Engineer: The surface our nanobody covers is mostly helical, flanked by a strand and a loop, on a Burkholderiales type II toxin-antitoxin system toxin of the RelE/ParE family.

The target sequence is MSIKPMEGIWEVLLTETAEQDYIDIIRWTVQNFGEHQAKTYSLTLNLALATLEKSPNIIGAKQREELGARIYTLHVVRNGKKGRHIIVFCASERNTIEVLRLLHDSMDFESHL

The starting nanobody is QVQLQESGGGLEQPGGSLRLSCATSGVALSEILIGWYRQAPGKQRELVATFLAVNIKRYADFVEGRFTISRDNAKNTVYLQMNGLRPEDTAVYYCHALRLPDDTDDVLEYWGQGTQVTVSS

Predicted structure:
């Protein structure tokens, strides 16, 4: 019995909490580093989110069973340099990735999930 | 080369509707932050609607819920659905994109040629 390969793009959706995380990150960046850096980091975060459209099993994504079943993290990276934020997400059966949080890499993930 | 081509403008009556399209080439929609600006005669170009991230959208206050930005990644196209049109919506509407190329911190900005929307008074 052959299984037909499933073609498709993963739909990436941010929860309301993750959307607020994103907005807070950009607001903070504008205040501390100015609008140019905020535009650069917005594009960097968007590129990281877009990589999940290809697959939740991309290079750099780690399964985090200690945080919960089907929880994964992906550290934001650009040009080989780690950013300060980690994308926390889960993958569902309908080729949907739900982004739960965007957390600073210094945060205790268990207390924020 | 990144190119943006608007279409769908035209003449409408007050309360009417139009759907603008921005066909993109040379870049995937996932690689850019894209949206719409407009410019009425004698005025500065102003934001109408834009994506800030995958499903995060921002609208100018004057939109007042009348316009909706959306995209179709398979068609590499972004849309602006304009409902409840008013004479003050008369303007040239421009597609606008920001891109951060690999190996640089220089944000690049792209504009389309514009499409005219005219709402009769």
């Amino acid at each position: 019995m052959s299984i037909k390969p499933m073609e498709g793009i993963w739909e990436v959706l941010l929860t309301e909490t993750a959307e607020q995380d994103y907005i807070d990150i950009i607001r903070w960046t504008v205040q501390n580093f100015g609008e140019h850096q905020a535009k650069t980091y917005s594009l960097t975060l968007n590129l990281a989110l877009a990589t999940l459209e290809k697959s939740p099993n991309i290079i750099g994504a780690k399964q985090r069973e200690e945080l919960g079943a089907r929880i994964y993290t992906l550290h934001v990276v650009r040009n080989g340099k780690k950013g300060r934020h980690i994308i926390v997400f889960c993958a569902s059966e309908r080729n949907t990735i739900e982004v739960l949080r965007l957390l600073h890499d210094s945060m205790d993930f268990e207390s924020h999930l | 080369q990144v190119q943006l081509q608007e279409s769908g403008g035209g003449l409408e009556q007050p309360g009417g509707s139009l759907r603008l399209s921005c066909a993109t080439s040379g870049v995937a929609l996932s690689e850019i932050l894209i949206g719409w600006y407009r410019q009425a005669p004698g005025k500065q170009r102003e934001l109408v609607a834009t994506f800030l991230a995958v499903n995060i959208k921002r609208y100018a206050d004057f939109v007042e819920g009348r316009f909706t930005i959306s995209r179709d990644n398979a068609k590499n196209t972004v849309y602006l659905q304009m409902n409840g049109l008013r004479p003050e919506d008369t303007a040239v509407y421009y597609c606008h994109a920001l891109r951060l190329p690999d190996d640089t911190d220089d944000v690049l900005e792209y504009w389309g040629q514009g499409t005219q929307v005219t709402v009769s008074s």

How do they meet?

Analyst: Numbering each chain sequentially, CDR1 lies along the target helix bearing Leu43 and Asn46, CDR2 reaches the target's Leu14, Glu19 and Tyr22, and CDR3 spans its Lys39, Thr40 and Arg78. All structures and shifts in binding here are computed, not measured.

Engineer: What do p.Ala28Ile in CDR1 and p.Asp102Asn in CDR3 do together?

Analyst: The pair is predicted to be beneficial and becomes the parent sequence, the best so far, on which we build. Position 28 has no stable target contact either way, and Asn102 only grazes target Arg78, whereas aspartate also grazed Asn79. Binder Ser30 gains a hydrogen bond to target Glu53, but neither change can be credited alone.

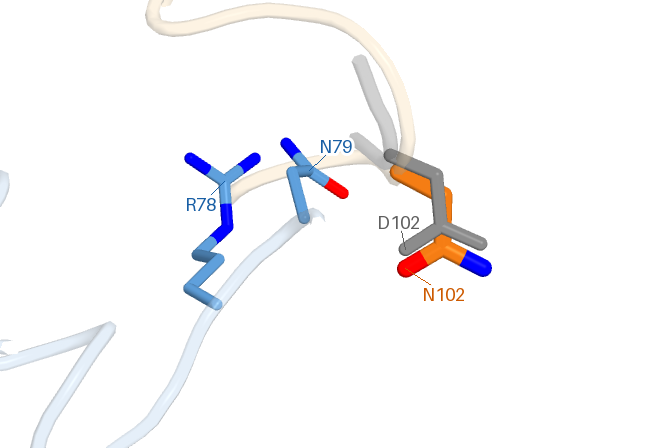
The p.Asp102Asn change near Arg78 and Asn79, with the old side chain gray, the new one orange and target residues blue. Dashes in these pictures mark polar contacts in a single prediction; the discussion ignores those that don't recur across predictions.

Engineer: What about p.Leu100Ile in CDR3?

Analyst: It is predicted to be strongly deleterious. Leucine rests against the target's Thr40, Leu43 and Arg78, while the mutant has no reliable placement. Isoleucine branches closer to the backbone, but there are no new contacts to show whether that matters.

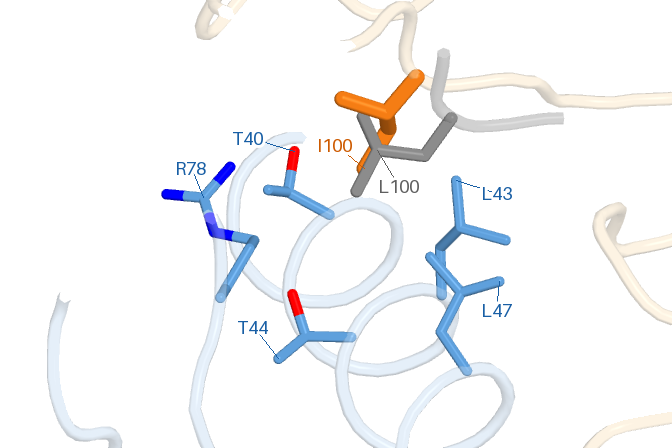
The p.Leu100Ile change with target Thr40, Leu43 and Arg78.

Engineer: And p.Leu33Gln in CDR1?

Analyst: This change is predicted to be beneficial and joins the parent sequence. Leucine lay against target Ser42 and Leu43. Glutamine keeps the Leu43 contact and hydrogen-bonds to Ser42, so its amide probably suits this partly polar spot better. Binder Leu100 and Asp105 also gain contact with target Thr44 and Thr40, respectively.

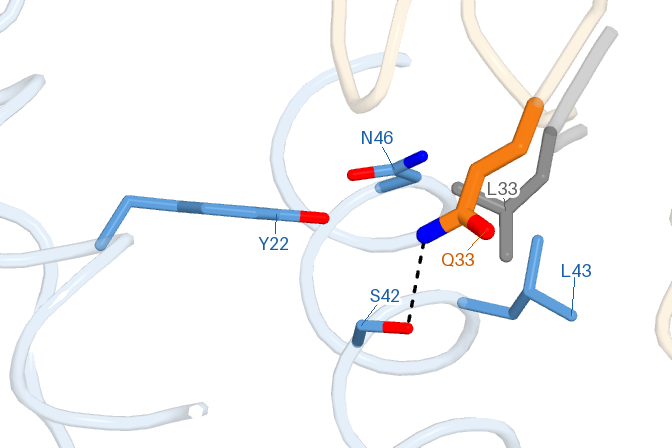
The p.Leu33Gln change with target Ser42, Leu43 and Asn46.

Engineer: How does p.Asn55Leu in CDR2 fare?

Analyst: The prediction is strongly deleterious. Asparagine touches the target's Leu13 and Leu14 and hydrogen-bonds to the Leu14 backbone and Glu19. Leucine keeps only the Leu13 contact. It is similar in size but cannot form side-chain hydrogen bonds, which likely explains the cost.

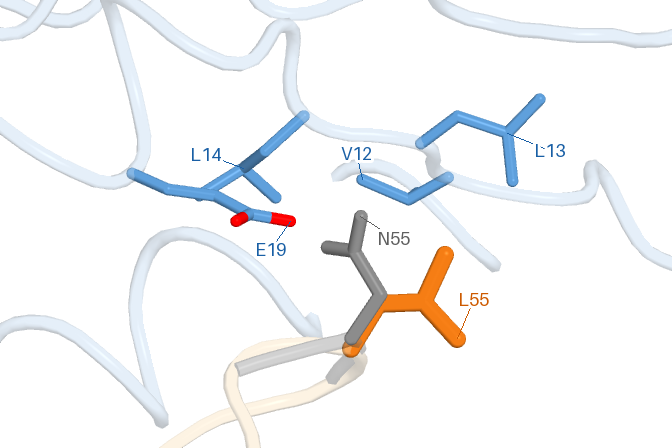
The p.Asn55Leu change with target Leu13, Leu14 and Glu19.

Engineer: Does p.Leu98Asn in CDR3 matter?

Analyst: It is predicted to be neutral, so Leu98 stays. Leucine only brushes target Lys39 and Leu43, and asparagine settles against Lys39. A hydrophobic side chain seems unnecessary here.

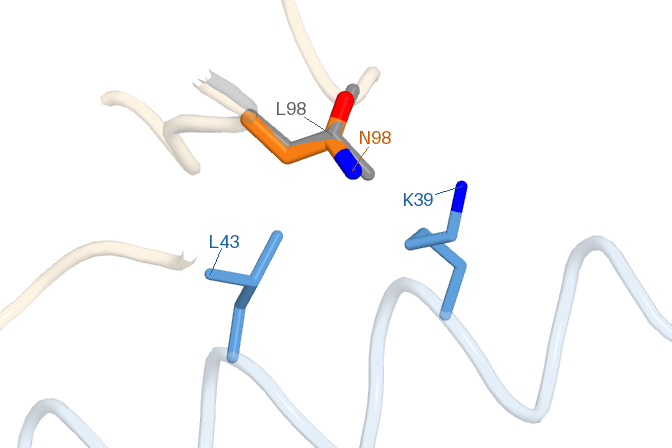
The p.Leu98Asn change with target Lys39 and Leu43.

Engineer: What happens with p.Leu52Met in CDR2?

Analyst: A neutral result is predicted. Both residues hydrogen-bond through their backbone to target Tyr22 and Asn46, which may be why the swap matters little. Methionine adds contact with Tyr22, while binder Asp105 loses some with target Thr40.

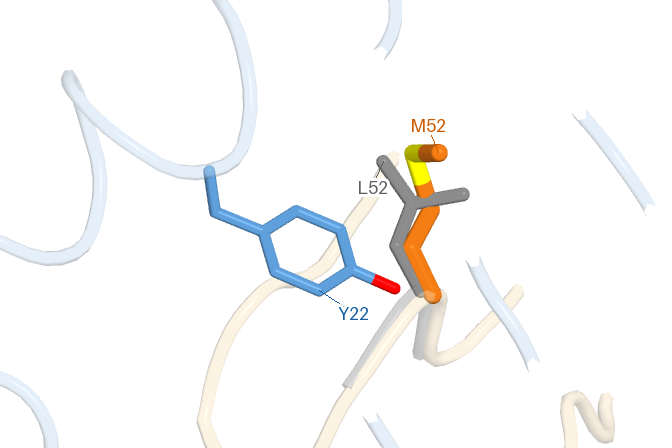
The p.Leu52Met change beside target Tyr22.

Engineer: Suppose we combine p.Leu98Lys and p.Asp105Val in CDR3.

Analyst: That mutant is predicted to be strongly deleterious, and its position on the target is uncertain. In the parent sequence, Asp105 touches target Thr40, makes a backbone hydrogen bond to it and forms a salt bridge with Arg78. Valine cannot supply that charge, and Lys98 might repel target Lys39. Either could be responsible.

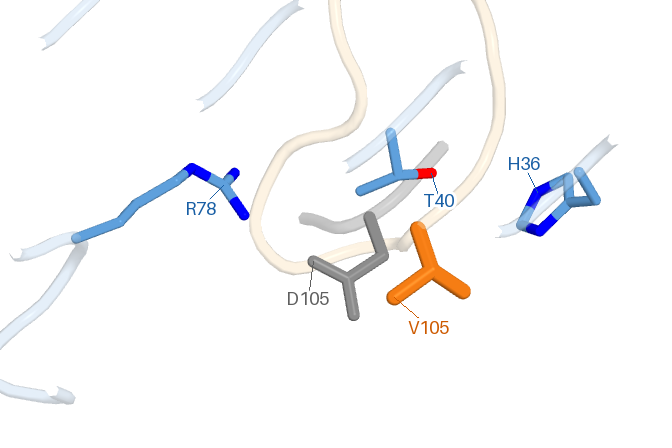
The p.Asp105Val change, overlaid on the parent's pose, with target His36, Thr40 and Arg78.

Engineer: And p.Ile56Leu in CDR2 with p.Leu100Phe in CDR3?

Analyst: Together they are predicted to be strongly deleterious. Leu56 keeps target Glu19 and Tyr22 but loses Leu14, while Phe100 trades target Thr44 for Leu47. Binder Asp105 gains bonds to target Asn79 and Lys81, but CDR1 loses contacts with target Leu43, Leu47 and Glu53. The larger ring may shift the binder, though neither change is isolated.

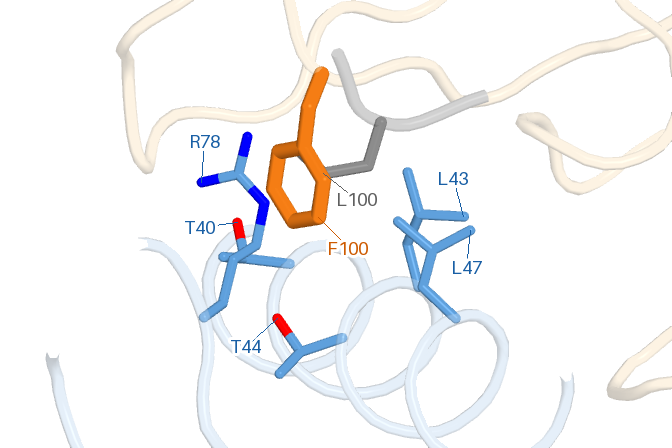
The p.Leu100Phe change with target Thr40, Leu43, Leu47 and Arg78.

Engineer: What does p.Leu100Ile do now that the parent sequence has Gln33?

Analyst: Here it is predicted to be neutral, and Leu100 stays. Isoleucine holds the target's Thr40, Leu43 and Arg78 and exchanges Thr44 for Leu47, while binder Asn102 loses a backbone hydrogen bond to target Asn79. So isoleucine can fit, and its earlier penalty may depend on the surrounding sequence or reflect an uncertain prediction.

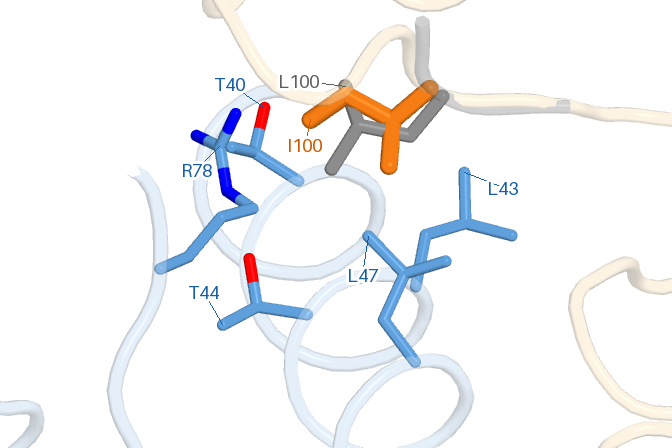
The p.Leu100Ile change with target Leu43, Thr44, Leu47 and Arg78.

Engineer: How about p.Ala53Met in CDR2?

Analyst: That is predicted to be deleterious. Alanine touches only target Tyr22, whereas methionine also reaches Leu14, Leu45, Asn46 and Leu49. However, binder Leu52 loses its backbone hydrogen bond to Tyr22, though it still lies against it. The added bulk may displace the loop.

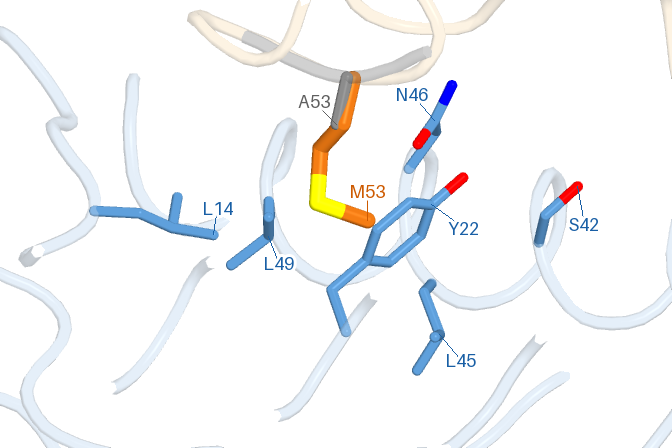
The p.Ala53Met change with target Leu14, Tyr22, Leu45, Asn46 and Leu49.

Engineer: What is the effect of p.Ser30Gly in CDR1?

Analyst: It comes out neutral in the prediction. Serine's hydrogen bond to target Glu53 disappears, and glycine merely skims Asn46, Ala50 and Glu53. That bond apparently contributes little.

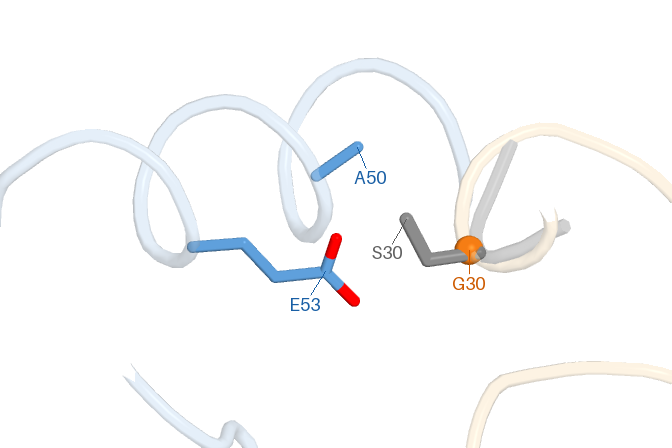
The p.Ser30Gly change with target Ala50 and Glu53.

Engineer: And p.Leu52Trp in CDR2?

Analyst: Tryptophan is predicted to be neutral. The backbone bonds to target Tyr22 and Asn46 persist, and the ring adds contact with Tyr22 and Ile23. As with methionine, the backbone seems to do the work.

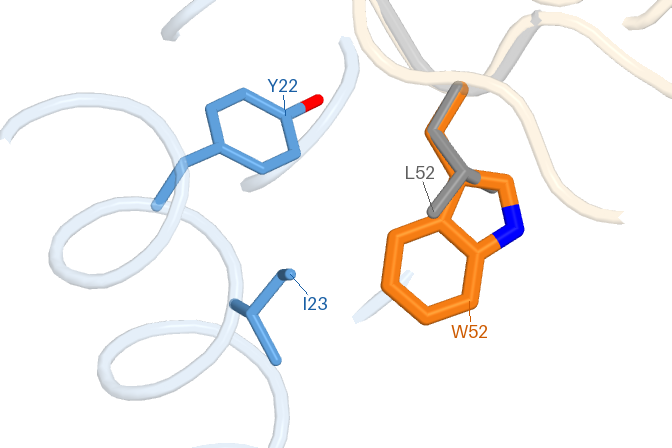
The p.Leu52Trp change with target Tyr22 and Ile23.

Engineer: What follows from p.Asn55Met in CDR2 plus p.Asp105Tyr in CDR3?

Analyst: A strongly deleterious effect is predicted. Met55 touches only target Leu13, losing the bonds to Leu14 and Glu19. Tyr105 still meets target Thr40 but loses the backbone bond there and the Arg78 salt bridge. The loss at 55 resembles that with leucine and might suffice, so the share due to 105 is unknown.

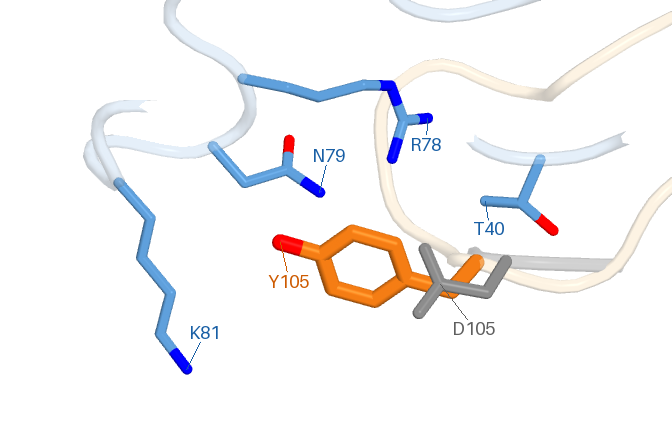
The p.Asp105Tyr change with target Thr40, Arg78, Asn79 and Lys81.

Engineer: Does p.Asp103Ser in CDR3 alter anything?

Analyst: Predicted binding is essentially unchanged. Aspartate only grazes target Arg78, and serine grazes Arg78 and Asn79. With no salt bridge to lose, this charge looks dispensable.

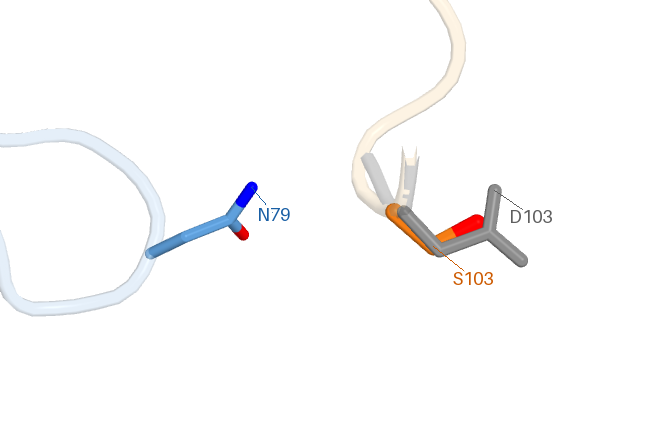
The p.Asp103Ser change beside target Asn79.

Engineer: What about p.Glu31Leu in CDR1?

Analyst: This mutant is predicted to be deleterious. Both side chains lie against target Leu47 and Ala50, so the local contacts don't explain it. Elsewhere, binder Asn55, Leu100 and Asp105 lose some contact with target Leu14, Thr44 and Thr40, respectively, perhaps through a small overall shift.

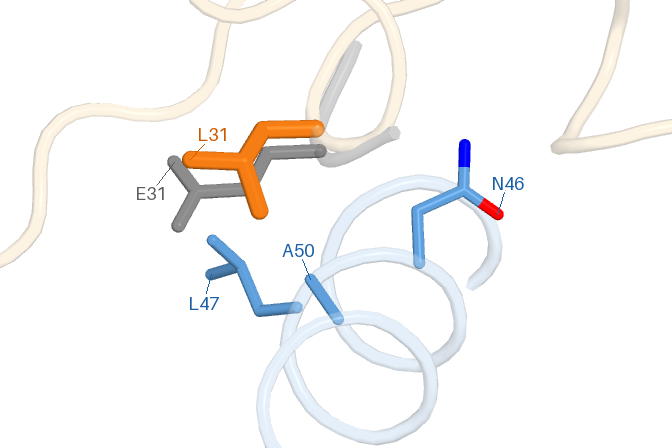
The p.Glu31Leu change with target Leu47 and Ala50.

Engineer: And going back with p.Asn102Asp in CDR3?

Analyst: The reversal is predicted to be neutral, so Asn102 stays. In the current parent sequence its backbone hydrogen-bonds to target Arg78 and Asn79, while aspartate just brushes Arg78. This hints that Ile28 mattered more in the original pair, although the background now differs.

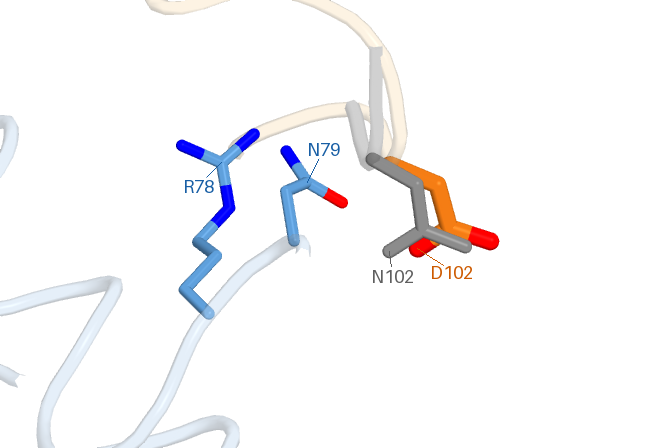
The p.Asn102Asp change with target Arg78 and Asn79.

Engineer: How does p.Ile56Val in CDR2 turn out?

Analyst: Valine is predicted to be beneficial and enters the parent sequence. Isoleucine touches the target's Leu14, Glu19 and Tyr22, whereas valine touches Glu19 and Ile23. The shorter branched side chain may sit more comfortably against that helix, though the contacts alone don't settle why.

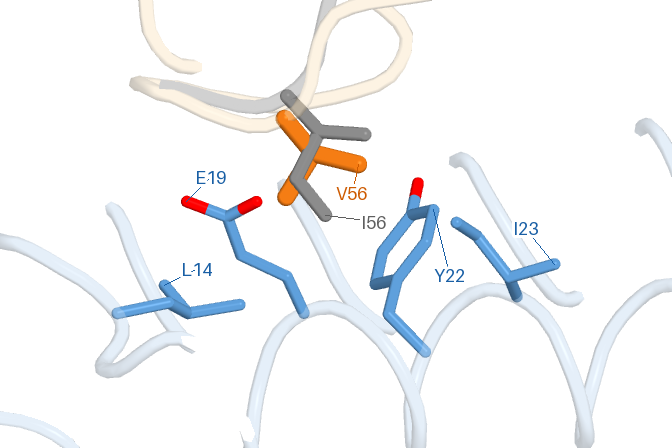
The p.Ile56Val change with target Leu14, Glu19, Tyr22 and Ile23.

Engineer: And p.Val107Leu in CDR3?

Analyst: The predicted effect is neutral, so Val107 stays. Valine lies against target Lys39, Thr40 and Leu43. Leucine keeps Lys39 and exchanges the others for His36, apparently an even trade.

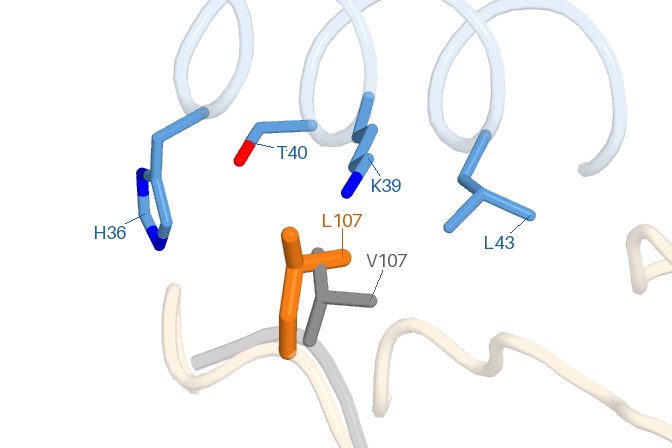
The p.Val107Leu change with target His36, Lys39, Thr40 and Leu43.

Engineer: Which design is best overall?

Analyst: The one carrying p.Ala28Ile, p.Leu33Gln, p.Ile56Val and p.Asp102Asn. Together they are predicted to be strongly beneficial relative to the start, with a confidently modelled interface.

Its sequence is QVQLQESGGGLEQPGGSLRLSCATSGVILSEIQIGWYRQAPGKQRELVATFLAVNVKRYADFVEGRFTISRDNAKNTVYLQMNGLRPEDTAVYYCHALRLPNDTDDVLEYWGQGTQVTVSS

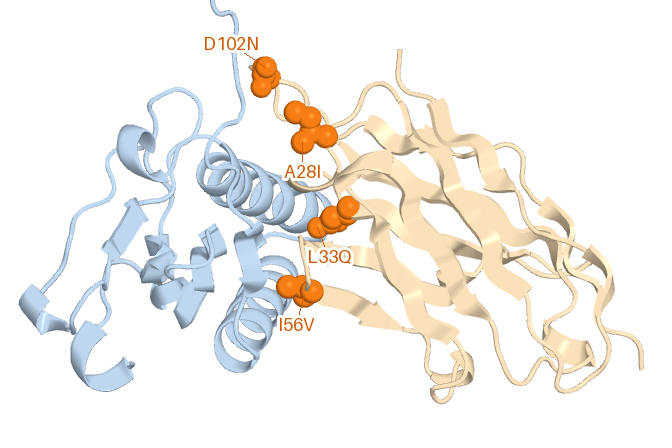
The final complex, with the target pale blue, the binder pale orange and side chains that differ from the start as orange spheres.

Engineer: So what does this target want from a binder?

Analyst: The predictions favor well-placed polar groups beside compact hydrophobic ones. In the binder, that means Asn55 bonding to target Leu14 and Glu19, Gln33 bonding to target Ser42, a small alanine at 53 against target Tyr22, and valine at 56 against target Glu19 and Ile23. Position 52 contributes mainly through its backbone.

In CDR3, they favor leucine at 100 over target Leu43, with isoleucine tolerated alongside Gln33. Asp105 is worth keeping for its salt bridge to target Arg78, though it is never changed alone. Binder positions 30, 52, 98, 102, 103 and 107 tolerate the single changes tried.

The predictions argue against hydrophobic replacements for Asn55, leucine for Glu31 and bulk at 53, and warrant caution with phenylalanine at 100. Touching more of this target does not by itself improve predicted binding, especially when a hydrogen bond near its Leu14, Glu19 or Tyr22 is the price.